# Reviewing a nanobody interface with the gas vesicle protein GvpG

The starting design was a 125-residue nanobody modelled against a helix-and-loop surface of GvpG, a gas vesicle protein from Brockia lithotrophica. Every structure and binding outcome here was computed, with nothing measured.

Target sequence: MDAGTSDSIFYVRELLARFGARIYLGKRQWELEWMEEELDELFESGLILREEYLKAKRILSRELRELAHTSDVSESPAEGE

Starting nanobody: QVQLVESGGGVVQPGRSLRLSCAASGSDFIIRHAGWYRQAPGKQRELVASIIVLNGLTNYADSVKGRFTISRDNSKNTMYLQMNSLKPEDTAVYYCYAVVRLIDGGYPRRIRRYWGQGTQVTVSS

Co-folded model of the target and the binder:
Amino acid sequence: MDAGTSDSIFYVRELLARFGARIYLGKRQWELEWMEEELDELFESGLILREEYLKAKRILSRELRELAHTSDVSESPAEGE
Amino acid sequence: QVQLVESGGGVVQPGRSLRLSCAASGSDFIIRHAGWYRQAPGKQRELVASIIVLNGLTNYADSVKGRFTISRDNSKNTMYLQMNSLKPEDTAVYYCYAVVRLIDGGYPRRIRRYWGQGTQVTVSS
């Protein structure tokens, strides 16, 4: 199986849960941003391995990009050129 | 917001011990994790030790492992660094830090990292 199964947001939630970081805010964008904040500070404090950090950051970045694209669908920006 | 105050630094001879304290005070907050950095003259600030509040998990720099012990007292919002078998290379300004989630009026707050002002530790004969 490729890394796609282990590359889910579930991986990030499980990683953060080991350190008491359970984030449920009712809005996915806020949850992803808070997860990233917790993750960055845990890494800065030497509390997670570099490999764990890089994997989690990749997953969060993907999820945030996907969320931004769906949010942009509700507007019709003029390409005005 | 949150204020961190270090104490316990000083001048000691090699082989002796010091205990640093870091007290956190301020508005409502929850400390997520905390620890100590140090910065020697001409060097970059480096992580010394860290601790997770919820479960007590710790991490230490290789250079201090076995000699330094980080701990905390939940009842006082105070963190300690017991520094045994001190060596001249431990000479530095030691900064405590705390990563906290602020609590204010039921609204979610961002996580924040706070730093103390630093306390000098000098190990020389």
């Amino acid at each position: 199986m490729d890394a796609g199964t282990s590359d889910s947001i579930f991986y990030v939630r499980e990683l953060l849960a080991r350190f008491g970081a359970r984030i449920y805010l009712g809005k996915r964008q806020w949850e992803l941003e808070w997860m990233e904040e917790e993750l960055d500070e845990l890494f800065e404090s030497g509390l997670i391995l570099r490999e764990e950090y890089l994997k989690a950051k990749r997953i969060l970045s993907r999820e945030l990009r996907e969320l931004a694209h769906t949010s942009d669908v509700s507007e019709s920006p003029a390409e005005g050129e | 917001q949150v204020q961190l105050v270090e104490s316990g630094g000083g001048v000691v001879q090699p082989g002796r011990s010091l205990r640093l304290s870091c007290a956190a005070s301020g508005s409502d907050f929850i400390i997520r994790h905390a620890g100590w950095y140090r910065q020697a003259p001409g060097k970059q600030r480096e992580l010394v030790a860290s601790i997770i509040v919820l479960n007590g998990l710790t991490n230490y720099a290789d250079s201090v492992k076995g000699r330094f012990t980080i701990s905390r007292d939940n009842s006082k919002n105070t963190m300690y660094l017991q520094m045994n078998s001190l060596k001249p290379e431990d000479t530095a300004v030691y900064y405590c830090y705390a990563v906290v989630r602020l609590i204010d009026g039921g609204y979610p707050r961002r996580i924040r990292r706070y730093w103390g002002q630093g306390t000098q530790v000098t190990v020389s004969s």

Numbering runs sequentially along each chain, without an antibody scheme. The nanobody's CDR3 lay along an acidic helix, where R101, R110 and R113 formed salt bridges with target E38, E37 and E41, respectively. CDR2 covered target F19 and L47, while CDR1 contributed R32 and H33. Binder H33, S50, Y97 and R113 all hydrogen-bonded to target S45.

Each step made swaps in the nanobody and was compared with the parent, the best design up to that point.

## 1. L57V and R113K

In CDR2, L57 rested on target F19. In CDR3, R113 paired with target E41, lay against E44 and hydrogen-bonded to S45. The variant was predicted to bind worse and had no reliable pose. Lysine keeps the charge but lacks arginine's broad hydrogen-bonding group, and valine has less reach than leucine, so either swap could have been responsible.

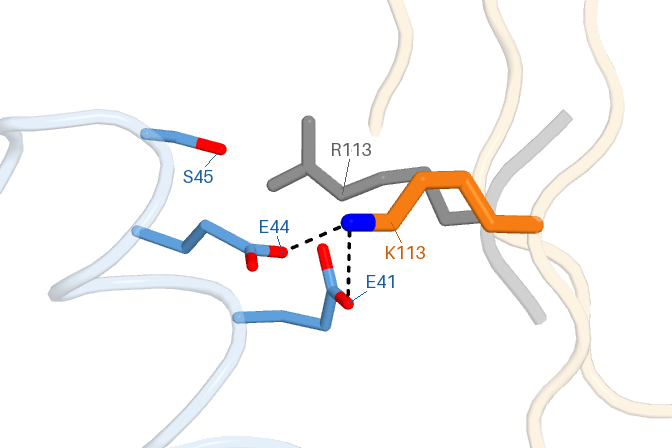
R113K beside target E41, E44 and S45, with the old side chain gray, the new one orange and target residues blue. Dashes in these pictures mark polar contacts in a single prediction; the text goes by what most predictions agree on, which may be fewer bonds.

## 2. L54V and I111L

L54 in CDR2 only grazed target G20, while I111 in CDR3 packed against target E37 and E38. Predicted affinity rose, and this variant became the parent. V54 brushed F19 and G20. L111 extended its packing to E41 and gained a backbone hydrogen bond to E37. Leucine may fit better along the glutamates' nonpolar stems, although neither swap was tested alone.

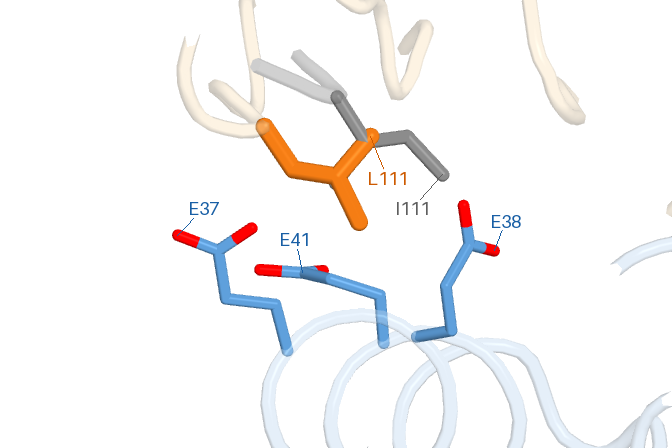
I111L with target E37, E38 and E41.

## 3. S50Y and R113A

S50 in CDR2 hydrogen-bonded to the backbone of target S45 and touched target L47, while R113 engaged target E41, E44 and S45. The pair came out behind in the prediction and was dropped. The model could not place the variant with confidence. Tyrosine may have crowded a tight site, and alanine could not supply arginine's salt bridge.

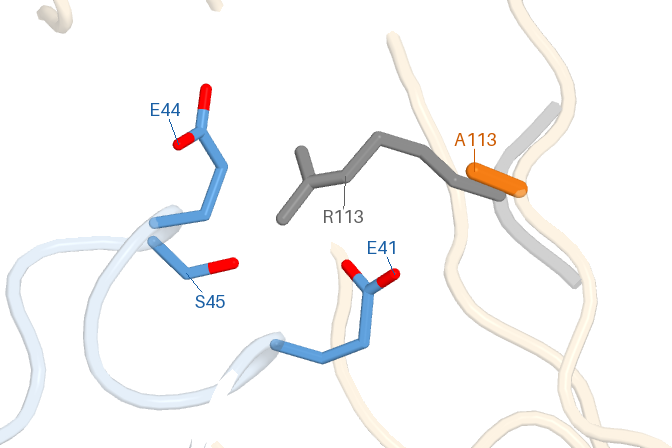
R113A with target E41, E44 and S45, the variant laid onto the earlier design's pose.

## 4. Y107R

Y107 in CDR3 made only glancing contact with target L25. Predicted affinity was essentially unchanged, and the parent stayed. R107 found no lasting partner, suggesting that extra positive charge offers little, even on an acidic target, unless it reaches a carboxylate.

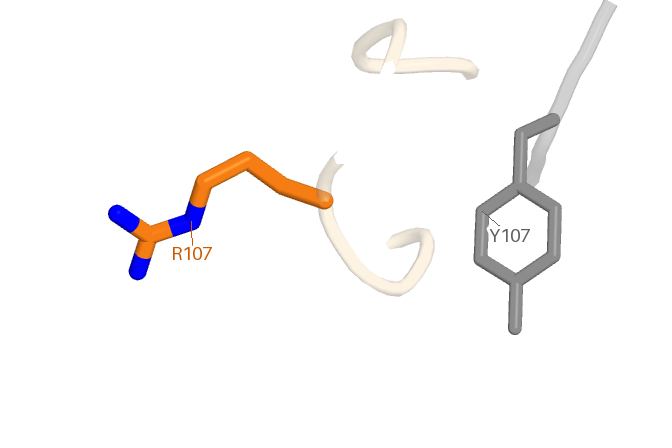
Y107R, with the old binder laid onto the new pose and no target residue near enough to draw.

## 5. I52V

I52 in CDR2 sat against the hydrophobic pair of target F19 and L47. Shortening it by a methyl group was predicted to stabilize the complex greatly, and the variant became the parent. V52 touched the same residues, so the contacts alone did not explain the gain. Possibly the smaller side chain let the loop seat more comfortably.

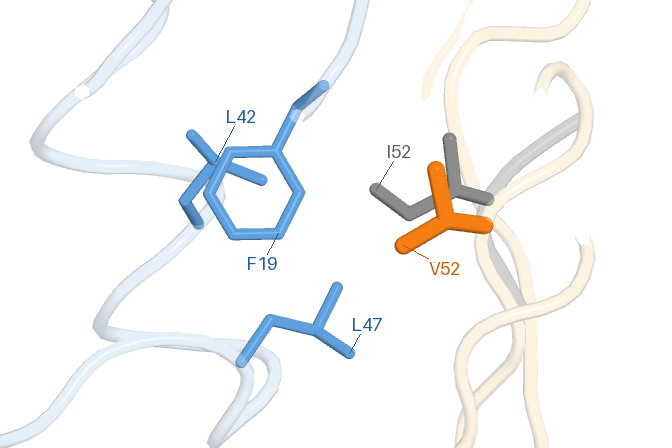
I52V among target F19, L42 and L47.

## 6. V52I and L57F

V52 packed on target F19 and L47, with L57 also touching F19. The variant was predicted to bind far worse and was set aside. I52 kept the same partners, and F57 reached target L47 as well as F19. Given step 5, restoring isoleucine could account for the loss, leaving phenylalanine's own effect unknown.

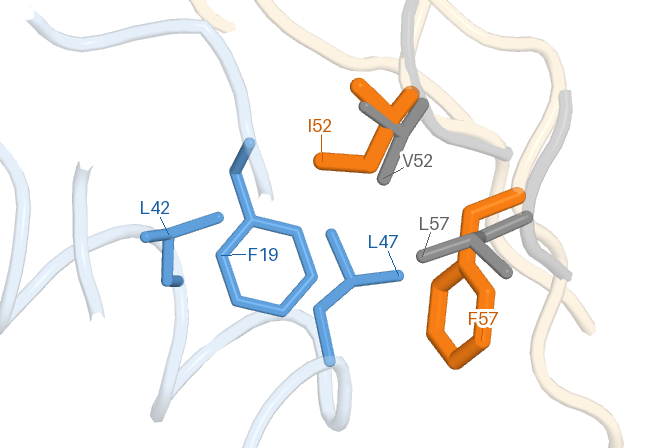
V52I and L57F with target F19, L42 and L47.

## 7. R110N and L111K

Both CDR3 residues engaged target E37: R110 through a salt bridge and L111 through its backbone, with further packing on E38 and E41. Predicted affinity fell sharply, so the parent was retained. Neither new residue held steady contact with the target. Moving the positive charge along by one position apparently could not replace the original pairing and packing, though the swaps' effects were inseparable.

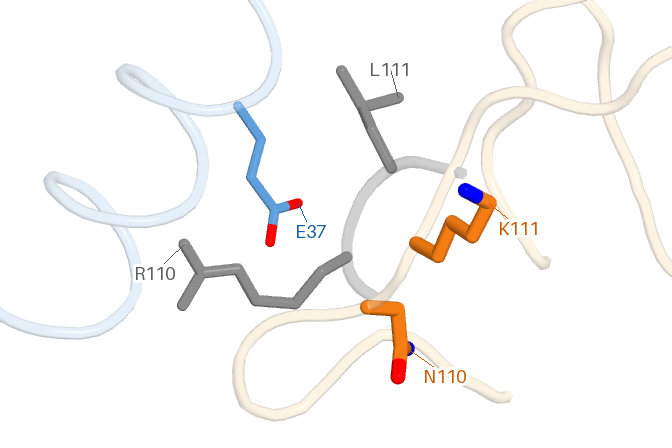
R110N and L111K near target E37, with the old binder laid onto the new pose.

## 8. V54L and R101Y

In the parent, V54 now packed on target F19. R101 in CDR3 lay against target W34 and formed salt bridges with E37 and E38. The variant came out behind in the prediction and was not kept. L54 only skimmed F19 and G20, while Y101 packed on W34 and hydrogen-bonded to W34 and E38. Neutral hydrogen bonds may have been a poor trade for charge pairs, but the looser contact at 54 could also have mattered.

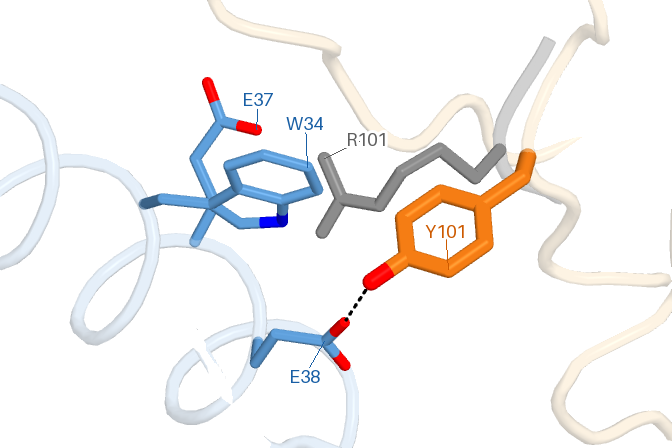
R101Y with target W34, E37 and E38.

## 9. L111M

L111 lay along target E37, E38 and E41, its backbone hydrogen-bonded to E37. Methionine was predicted to bind about equally well, and leucine stayed. M111 preserved the packing without the hydrogen bond, suggesting that a suitably shaped nonpolar side chain mattered more here than that bond.

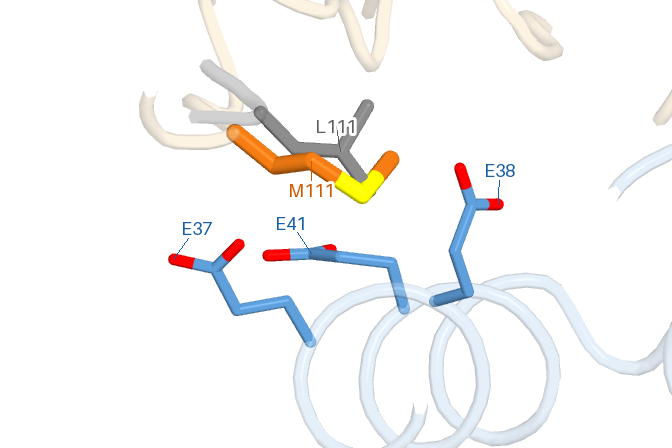
L111M against target E37, E38 and E41.

## 10. Y97Q and P108I

At the base of CDR3, Y97 packed against and hydrogen-bonded to target S45. Further along, P108 rested on target W34. The swaps were predicted to destabilize the complex severely and were discarded. No dependable pose emerged. Losing tyrosine's ring and reach, or proline's restraint on the loop, could each have contributed.

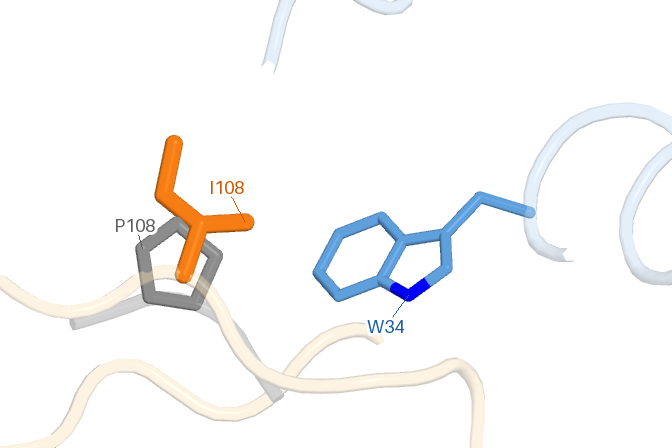
P108I beside target W34.

## 11. H33Y and R109S

H33 in CDR1 packed on target E41, L42 and L47 and hydrogen-bonded to S45. R109 in CDR3 scarcely reached target W34. The variant came out level in the prediction, leaving the parent in place.

Y33 hydrogen-bonded to E38 and packed on E38, E41 and L42. S109 packed on W34 and made a backbone hydrogen bond to it, and binder Y107 met target W30. However, binder S50 left target L47, while binder Y97 lost its packing on S45 and R113 its hydrogen bond there. Gains and losses may have cancelled.

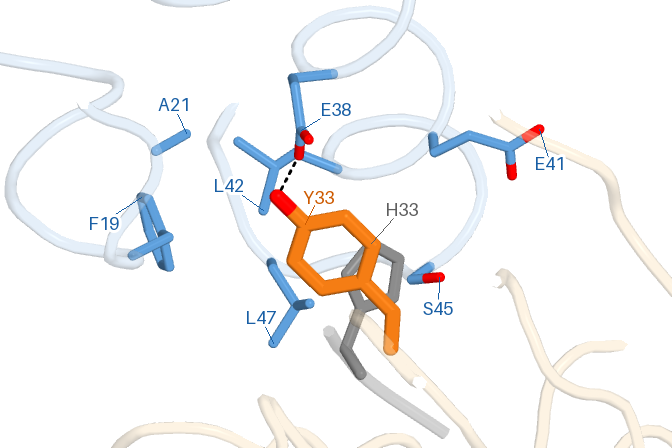
H33Y among target F19, A21, E38, E41, L42, S45 and L47.

## 12. H33Y and L57I

H33 again started against target E41, L42, S45 and L47, and L57 against target F19. This combination was predicted to bind better and became the parent.

Y33 hydrogen-bonded to E38 and packed on E38, E41, L42 and, this time, target L47. I57 stayed on F19. Binder S50, Y97 and R113 lost the same contacts as in step 11. Tyrosine seems suited to spanning acidic and hydrophobic surfaces, but its two appearances had different companions and outcomes, so it could not take sole credit.

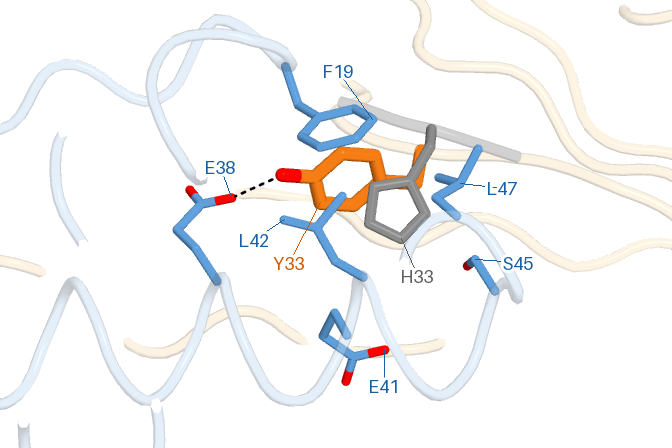
H33Y with target F19, E38, E41, L42, S45 and L47.

## 13. R113F

By now, R113 contributed only its salt bridge with target E41. Predicted affinity fell steeply with phenylalanine, and arginine stayed. F113 made no stable contact, binder Y37 lost its hydrogen bond to the target E44 backbone, and binder S50 stopped packing on target S45. Arginine probably anchored this edge of the interface, consistent with the setbacks in steps 1 and 3.

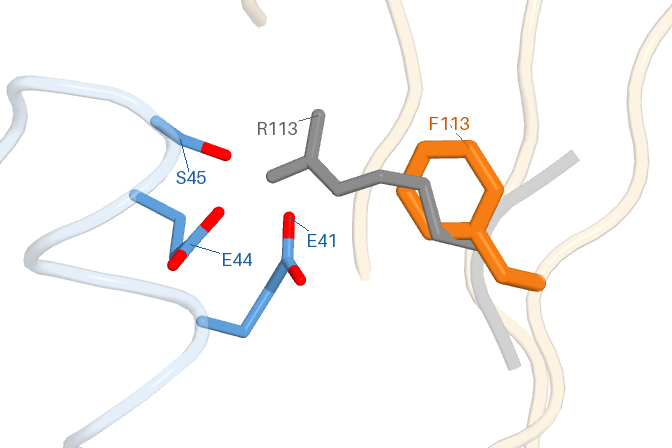
R113F near target E41, E44 and S45.

## 14. Y33F and S50L

Y33 hydrogen-bonded to target E38 amid its packing contacts, and S50 to the backbone of target S45. The variant came out far behind in the prediction and was dropped.

F33 still packed on target E41, L42 and L47 but lost E38. L50 touched target S45 and L47 without the hydrogen bond. Binder N59 picked up the S45 backbone, and binder Y97 switched its hydrogen bond from S45 to E41. Removing both hydroxyls probably cost more than this rearrangement recovered, though their shares were unknown.

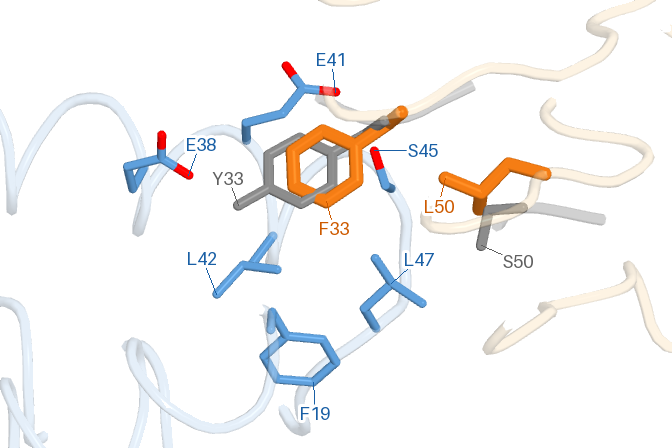
Y33F and S50L with target F19, E38, E41, L42, S45 and L47.

## 15. D28G

D28 in CDR1 had no persistent contact with the target. Predicted affinity held steady, and the parent remained. G28 also stayed clear, so this charge was probably too remote to matter.

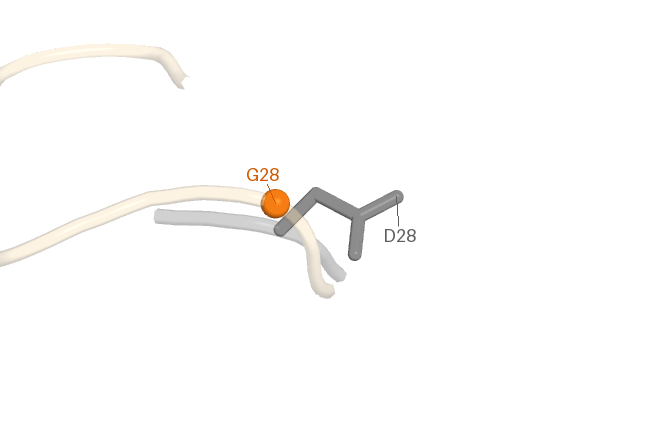
D28G, with no target residue close enough to draw.

## 16. V52I and R110L

V52 packed on target F19 and L47, while R110 now only brushed target E37. The swaps were predicted to destabilize the complex strongly and were not adopted. The pose was too uncertain to assign contacts. Isoleucine at 52 again accompanied a large loss, although removing a positive charge near the acidic helix may have added to it.

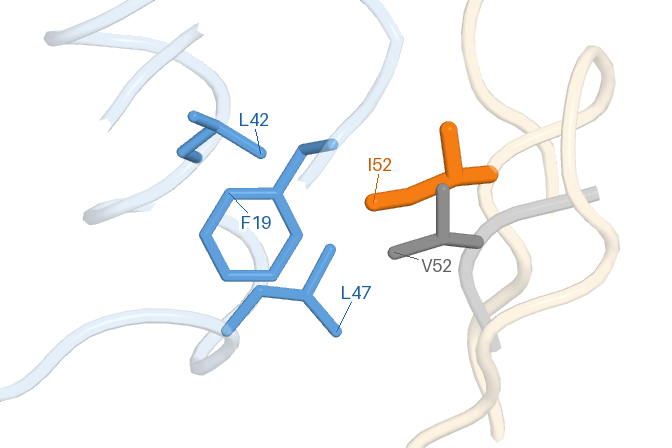
V52I beside target F19, L42 and L47.

## The resulting design

The best design came from step 12 and carried H33Y, I52V, L54V, L57I and I111L. It was predicted to bind far better than the start, with moderate confidence in the modelled interface.

Final nanobody: QVQLVESGGGVVQPGRSLRLSCAASGSDFIIRYAGWYRQAPGKQRELVASIVVVNGITNYADSVKGRFTISRDNSKNTMYLQMNSLKPEDTAVYYCYAVVRLIDGGYPRRLRRYWGQGTQVTVSS

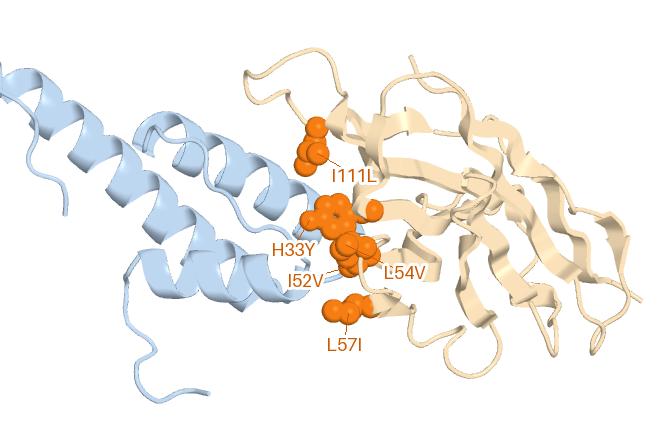
The whole final complex, with the target pale blue, the binder pale orange and side chains that differ from the start as orange spheres.

## What this target wants

At the hydrophobic patch of target F19 and L47, the predictions favored compact aliphatic side chains. Valine at binder position 52 was the clearest gain, while the support for V54 and I57 came only from paired swaps.

Along the acidic helix, they favored arginine at binder 113 facing target E41 and, less conclusively, arginine at 101 facing E37 and E38. Binder 111 accepted leucine or methionine against the glutamate stems. The best design also kept binder R32 paired with target E38 and binder P108 on target W34.

Between these regions, the favored design used hydroxyl groups: binder Y33 toward target E38, and binder S50 and Y97 toward target S45. The evidence for each came from paired swaps.

The predictions argued against restoring isoleucine at binder 52 or replacing R113 and, more tentatively, against bulk at 50 or loss of the charge at 110. Swaps at the peripheral binder positions 28 and 107 made no appreciable predicted difference.